A glutamate projects from a loop beside a partly hydrophobic helix in the target, a cyclic nucleotide-binding domain-containing protein from Pseudoflavonifractor. Its partner here is a helical minibinder. All structures and binding changes are computed, not measured.

Target: MDLHTFFARLLSTENEALIQELITCTTVHEYKKGDILIQAGEAVSKVDFLLTGIYRGYFIDSNGRDITDCFAYKTGSPLLPSTELNIPAIISIQAITAGSVVSISMDAVRNLLQKYPEVGQLYIRLLSESAQEHWKIKNAIYQYTALQRYQWFQSNYSSLVQKVSNRYIASYLNITPVTLSRIRASLRGREDEIETREGDRDY

Starting binder: GRRFKASPRDYFFLYKLLRIAAFKKYQDFIKENDDGGGKIDKEDLEKMKEIAKKKFRRLFKFYGLDDEELDKMARRSFESLLDL

Structure prediction before any mutation:
């Protein structure tokens, strides 16, 4: 996808002046699996948008536990380490797979925010979508058993199930890795039972 | 009742909500001052902050956060508007 198409879709705009300024301000960065894009507490010098790959936002708590906050895996998704444009990172961001991002300097973002209402509209939209995703997972944790949370994850994050470490999925769903392993084993047993019954009928 | 300590994910979520509220007020202010030269003063900022605190008080209580924590987080979110 070229940058013109990327920005036109991201902002839902035909404002050519804005799109051209964004292209001028843009750098494409590549990351390898496991790379840390930014650590919590670091100054945020740029805004990143996903082009390819899978990324997660995470915290390390006071006990040293790794807690997955969110996943980013759709082209155009923001990789937002903070809520404000002038505050150090609140979360860390890690590449779960190899991938690339579009980066725009924070100075350029602040300048464009002053010049174009579309940029402010995008900012509100992206924060709102991020909050809605948090609400969905919070509701799943609140309403569902561990089994139901994983099935919900399979349904809503199907592209991640085979690509994301069990530990990260478990922390995202607020269950232990042991519990998740048991759930996955149980579901495989059901799948094997179904396949065995169908195979028996074939033979 | 039963109050849970807000997790790091809950804090980040609540900051997002506060920031959305703060930035919408900023945009309304800019629109109402159509010349583009007006800046939010401290009095306007305090009014916007107090409105947001009323809006979010019940939600913060649900997460086990009191008015002191709400004030601290709202102050951060709204004071950042002065840098715009």

Each round edits the baseline, the best design so far. Edited residues belong to the binder, and the residues they touch belong to the target.

## Round 1

How do Phe13 to Thr, Leu17 to Ile and Ser80 to Leu affect the bound state?

Prediction: It is greatly destabilised. Phe13, on the binder's first helix, covers Ala131, His134 and Trp135, whereas threonine reaches only His134. Ile17 makes no steady contact, and position 80, on the third helix, trades Glu84 for Leu85. Lost aromatic packing is a plausible cause.

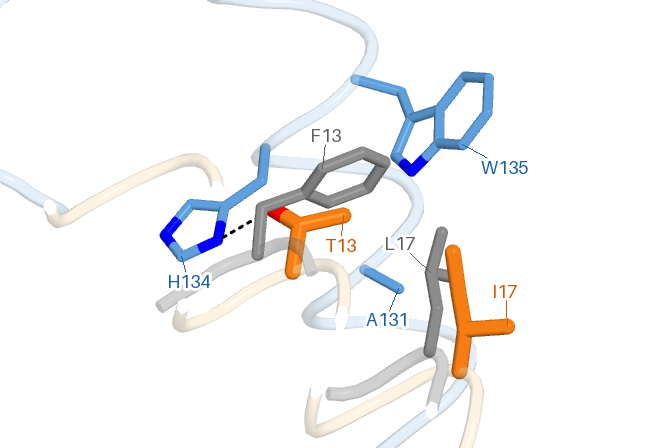
Phe13 to Thr and Leu17 to Ile near Ala131, His134 and Trp135, with old side chains gray, new ones orange and target residues blue. Each close-up shows one of several predicted models, with close polar atoms joined by dashes; the text goes by what most predictions agree on, which may be fewer bonds.

## Round 2

Would Phe12 to Ala and Lys24 to Arg change binding?

Prediction: Yes, it is much weaker. Phe12 nestles among Phe59, Ser82, Thr83, Ile90 and Ile91, a pocket alanine cannot fill. Arg24 keeps lysine's contact with Ile124, so the emptied pocket is the likelier culprit.

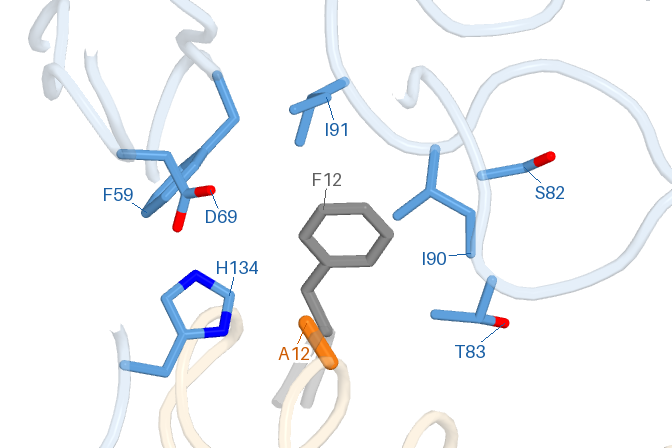
Phe12 to Ala near Phe59, Ile90 and Ile91.

## Round 3

How do Tyr15 to Arg, Arg19 to Met and Gln27 to Leu alter the interaction?

Prediction: It is enhanced. Tyr15 only grazes Thr83 and Ile90, while arginine lies against both and forms a salt bridge with Glu84. Met19 loses a hydrogen bond to Tyr123 but still meets Thr83, Glu84 and Leu127. Leu27 settles onto Gly120 and Ile124. Charge pairing and hydrophobic packing may both help, and all three edits join the baseline.

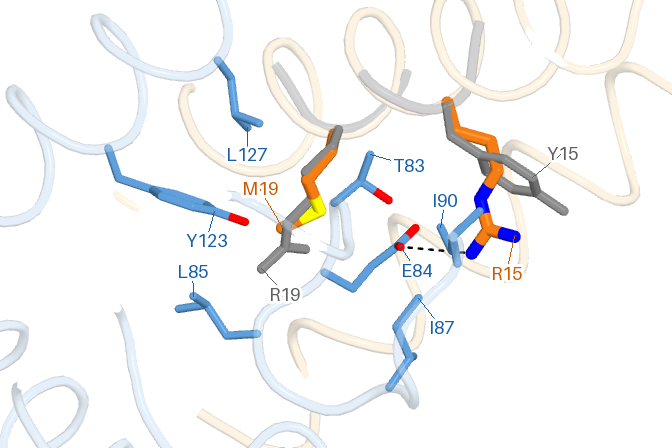
Arg19 to Met and Tyr15 to Arg near Thr83, Glu84 and Leu127.

## Round 4

Are Tyr26 to Lys, Leu27 to Lys and Ser80 to Asn bad news for binding?

Prediction: Yes, very bad news. Tyr26 rests on Leu113 and Leu27 on Gly120 and Ile124, but neither lysine holds a contact, probably because charge suits this nonpolar patch poorly. Asn80 still touches Glu84.

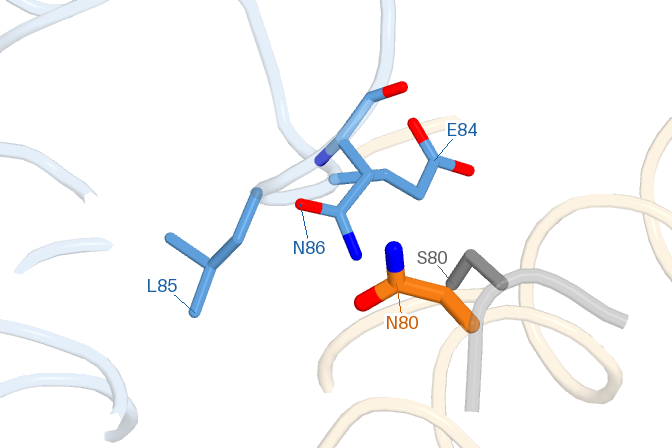
Ser80 to Asn near Glu84, Leu85 and Asn86.

## Round 5

What do Arg15 to Trp and Ser80 to Tyr do to the bound state?

Prediction: They destabilise it. Trp15 touches Thr83 and Ile87 but gives up Ile90 and the Glu84 salt bridge. Tyr80 also leaves Glu84, for Leu85 and Asn86. The added bulk apparently cannot replace those contacts.

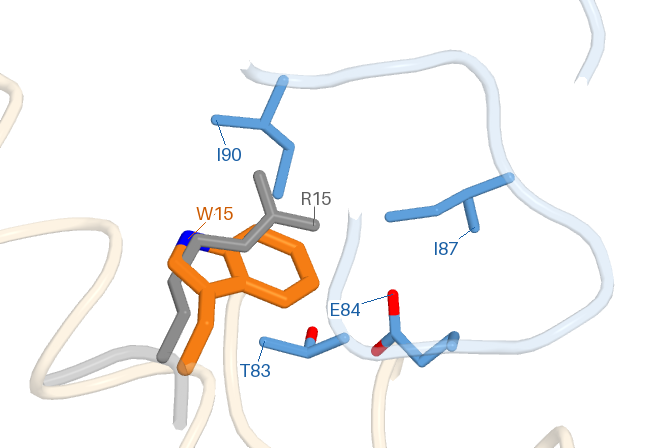
Arg15 to Trp near Thr83, Glu84, Ile87 and Ile90.

## Round 6

Would the binder hold differently with Asp10 to Trp and Arg15 to Ser?

Prediction: Yes, far more weakly. Trp10 lies against Lys138 and Tyr142 but cannot keep aspartate's salt bridge to Lys138. Ser15 offers hydrogen bonds to Thr83 and Glu84 in place of arginine's bridge. Losing both charge pairs may explain the drop.

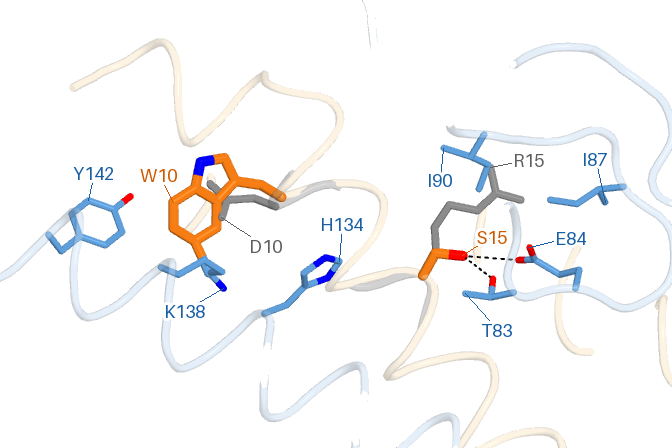
Arg15 to Ser and Asp10 to Trp near Glu84, Lys138 and Tyr142.

## Round 7

How does the interaction respond to Phe12 to Tyr and Asp83 to Tyr?

Prediction: It is essentially unaltered. Tyr12 fills the same pocket and adds a hydrogen bond to the backbone of Leu80, while Tyr83 loses aspartate's hydrogen bond to Asn86. These changes could cancel, or both be minor. Neither is kept.

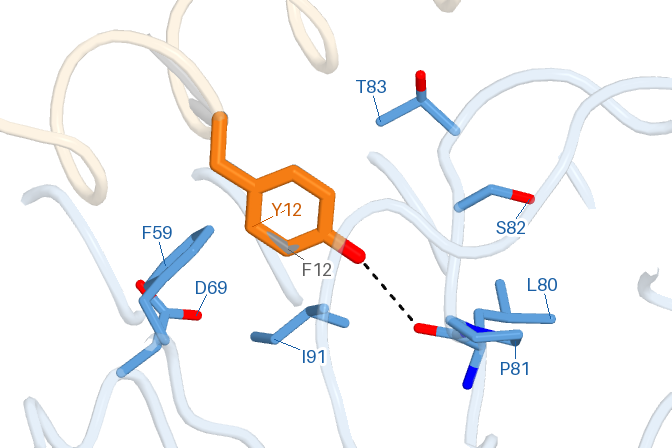
Phe12 to Tyr near Phe59, Leu80 and Ile91.

## Round 8

Do Phe13 to Lys and Leu27 to Ile spell trouble for binding?

Prediction: Yes, serious trouble. Lys13 still meets Ala131 and His134 and also touches Trp135, while Ile27 keeps leucine's partners and adds Gln121. The contacts alone do not explain this, though a charged chain may be a poor substitute for a ring.

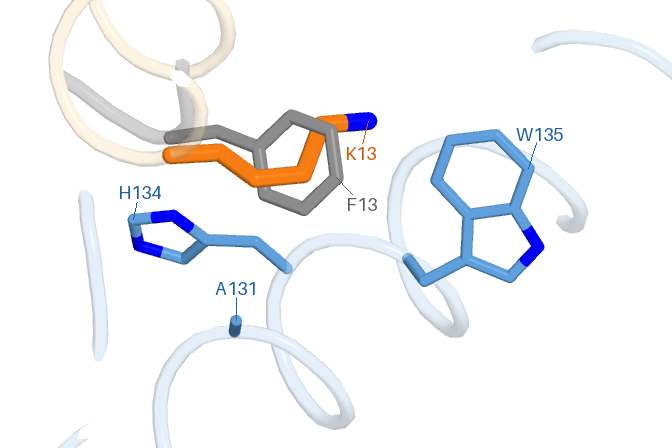
Phe13 to Lys near Ala131, His134 and Trp135.

## Round 9

How does the bound state fare with Arg9 to Ala, Lys16 to Gln and Tyr26 to Gln?

Prediction: It is strongly destabilised. Ala9 retains Phe59 but loses Ile67, Asp69 and a hydrogen bond to the Tyr172 backbone. Gln26 lets go of Leu113. Gln16 keeps the Ser130 hydrogen bond and adds one to His134, so the other two edits look more responsible.

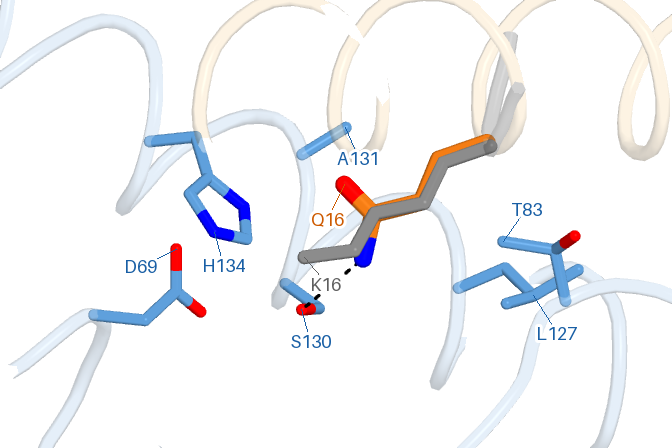
Lys16 to Gln near Thr83, Ser130 and His134.

## Round 10

Would Phe23 to Met and Leu84 to Ile make any difference to binding?

Prediction: Yes, it is stronger. Met23 keeps the ring's partners, Leu113, Gly120, Tyr123 and Ile124. At the binder's tail, Ile84 sits against Leu85, Leu113 and Gln114, which leucine only brushes. The binder's Tyr26 also gains a hydrogen bond to the Leu113 backbone. A snugger fit seems likely, and both edits are carried forward.

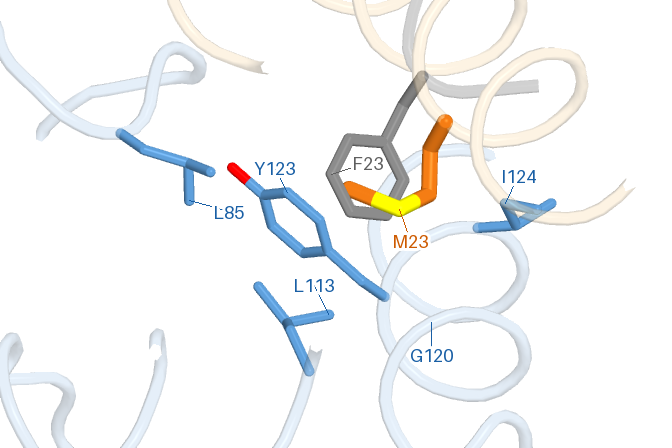
Phe23 to Met near Leu113, Tyr123 and Ile124.

## Round 11

What happens to the interaction with Arg3 to Phe and Asp83 to Ser?

Prediction: It stays about the same. Loop position 3 has no steady partner either way. Ser83 drops the Asn86 hydrogen bond, which appears dispensable. The baseline stands.

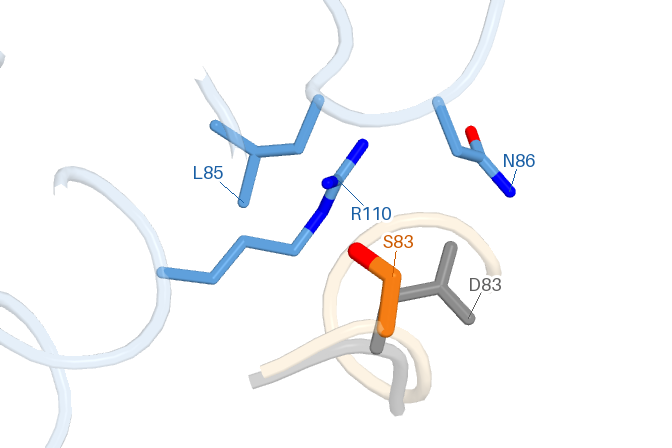
Asp83 to Ser near Leu85, Asn86 and Arg110.

## Round 12

Are Phe12 to Tyr and Gly36 to Pro bad news for binding?

Prediction: No, neither good nor bad. Tyr12 again bonds to the Leu80 backbone without evident benefit, and Pro36, in a loop, only skims Gln114. Neither is adopted.

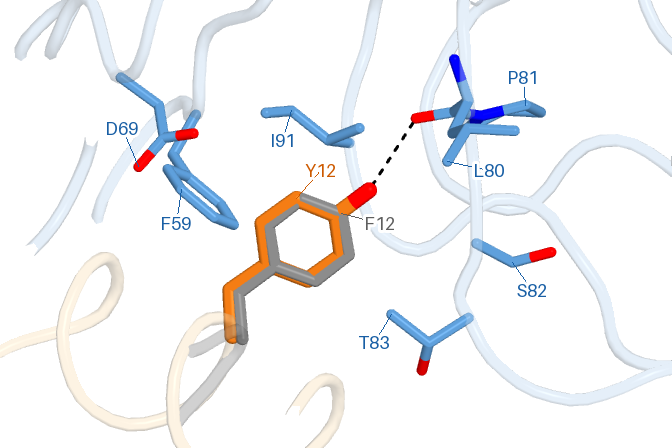
Phe12 to Tyr near Phe59, Leu80 and Thr83.

## Round 13

What is the impact of Asp10 to Glu and Leu27 to Glu on the bound state?

Prediction: It is destabilised. Glu10 preserves the Lys138 salt bridge but loses a hydrogen bond to His134. Glu27 leaves Pro117, Gly120 and Gln121 for Ile124, again suggesting that charge fits poorly here.

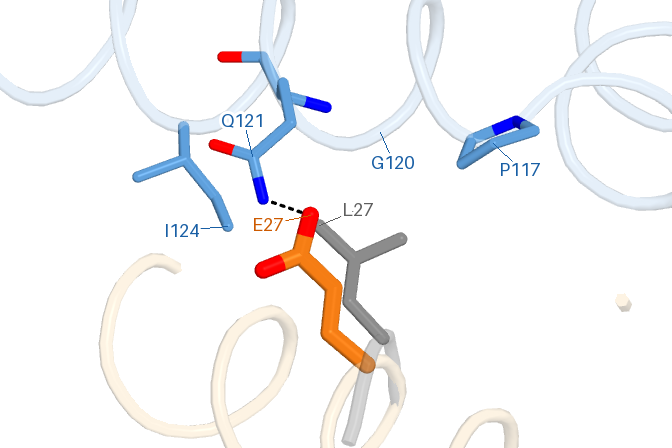
Leu27 to Glu near Pro117, Gly120, Gln121 and Ile124.

## Round 14

Would binding differ with Arg15 to Glu and Ile20 to Ala?

Prediction: Yes, it is weaker. Glu15 replaces the salt bridge with a like charge near Glu84, and Ala20 keeps Leu127 but loses Ser128. Repulsion and thinner packing could both contribute.

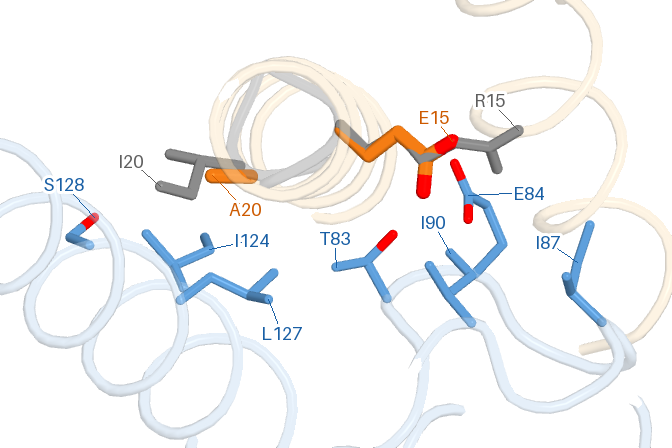
Arg15 to Glu and Ile20 to Ala near Glu84, Leu127 and Ser128.

## Round 15

How do Tyr63 to Gln, Arg76 to Tyr and Ser80 to Met change the interaction?

Prediction: It is greatly diminished. Position 63, on the second helix, largely loses Lys138. Tyr76 still touches Glu84 but removes a positive charge beside it, while Met80 gains packing on Glu84 and Leu85. The binder's Arg9 also loses its salt bridge to Asp69. No single cause stands out.

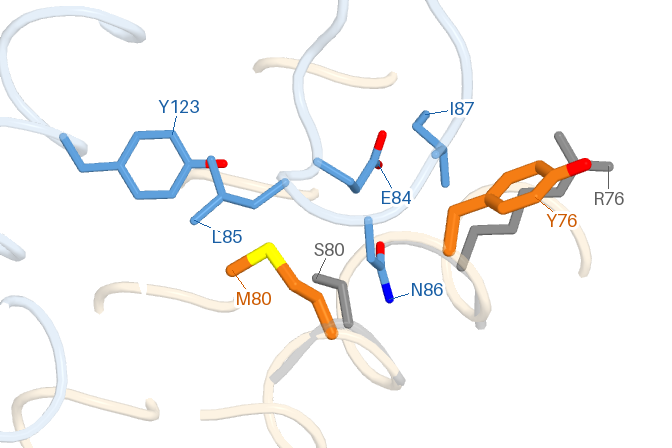
Ser80 to Met and Arg76 to Tyr near Glu84 and Leu85.

## Round 16

Do Phe13 to Trp, Tyr26 to Asn and Tyr63 to Leu hurt binding?

Prediction: Yes, they do. Trp13 keeps phenylalanine's partners, adding Lys138 and a hydrogen bond to the Ala131 backbone. However, Asn26 loses Leu113, Leu63 scarcely reaches Lys138, and the binder's Met23 slips off Leu113 and Gly120. These losses may mask any benefit from tryptophan.

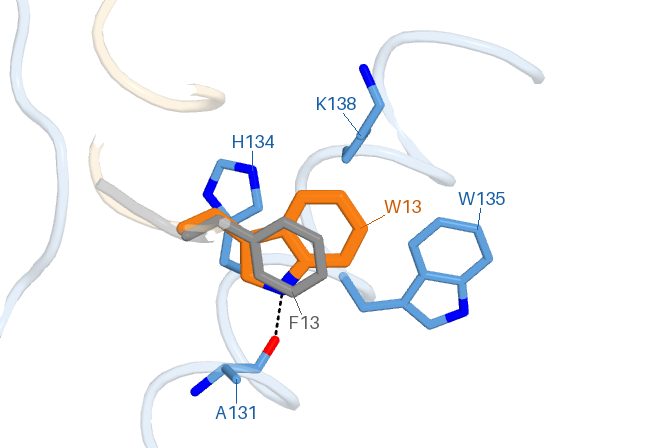
Phe13 to Trp near Ala131, His134, Trp135 and Lys138.

## Round 17

How do Phe12 to Tyr, Gly36 to Pro and Asp83 to Ser affect the bound state?

Prediction: It is essentially unchanged. Tyr12 bonds to the Leu80 backbone, Pro36 grazes Gln114, and Ser83 touches Asn86 without a hydrogen bond. Combining these tolerated edits brings no gain, so none is kept.

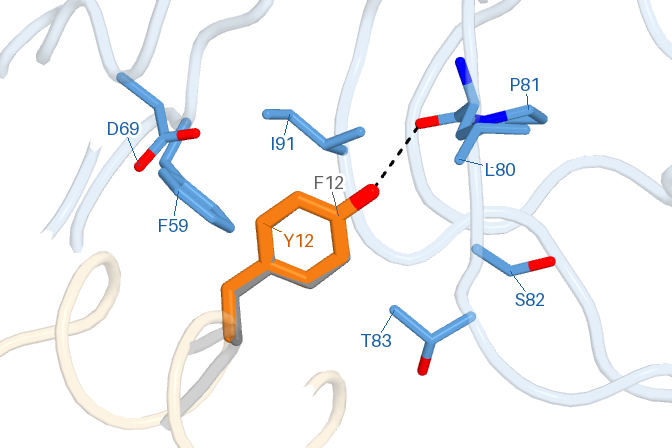
Phe12 to Tyr near Leu80, Ser82 and Ile91.

## Round 18

Would Gly1 to Met, Arg3 to Phe and Asp66 to Ser alter binding?

Prediction: No, not appreciably. All three sit in loops with no steady target contact before or after, and the baseline stands.

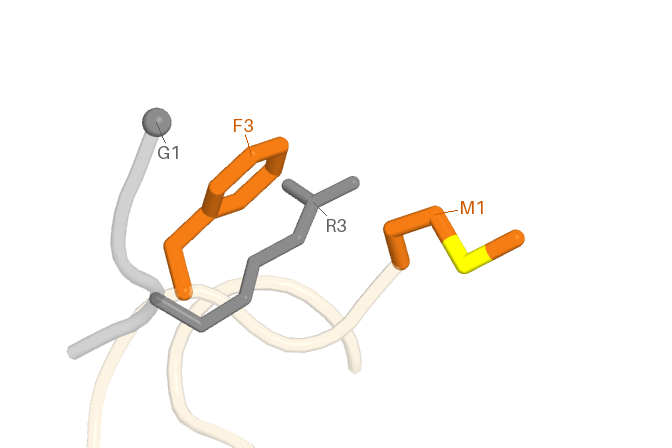
Arg3 to Phe and Gly1 to Met, with no target residue close enough to draw.

## What the target wants

The best design comes from round 10 and carries Arg15, Met19, Met23, Leu27 and Ile84. It is predicted to bind far better than the starting design.

Final binder: GRRFKASPRDYFFLRKLLMIAAMKKYLDFIKENDDGGGKIDKEDLEKMKEIAKKKFRRLFKFYGLDDEELDKMARRSFESLLDI

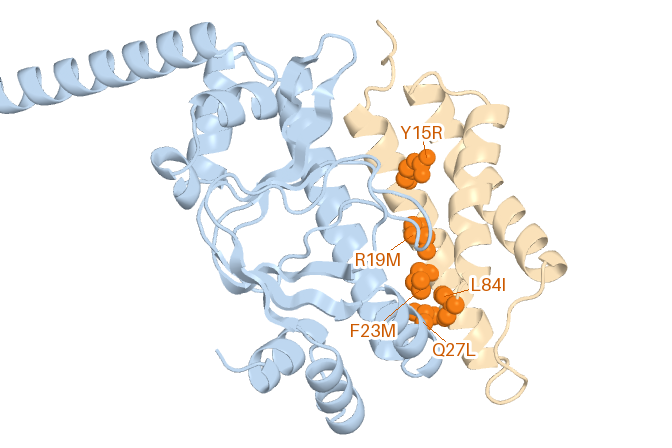
The final complex, with the target pale blue, the binder pale orange and changed side chains as orange spheres.

Because edits come in groups, individual roles remain inferences. The predictions favor an interface carried by the binder's first helix, with phenylalanine or tyrosine at 12 in the Phe59 pocket and phenylalanine at 13 against His134 and Trp135. Hydrophobic side chains at 19, 20, 23 and 27 cover the target's helical patch from Pro117 to Leu127, while the binder's Tyr26 and Ile84 meet Leu113.

They also favor complementary charges: the binder's Arg9 with the target's Asp69, Asp10 with Lys138, and Arg15 with Glu84. The binder's Tyr63, resting on Lys138, looks worth keeping.

The changes to avoid are small residues at binder positions 9, 12 or 13, charges at 13, 26 or 27, and loss of the positive charge at 15. Every design replacing the binder's Ser80 also scores worse in prediction, whereas edits at 1, 3, 36, 66 and 83 appear to matter little.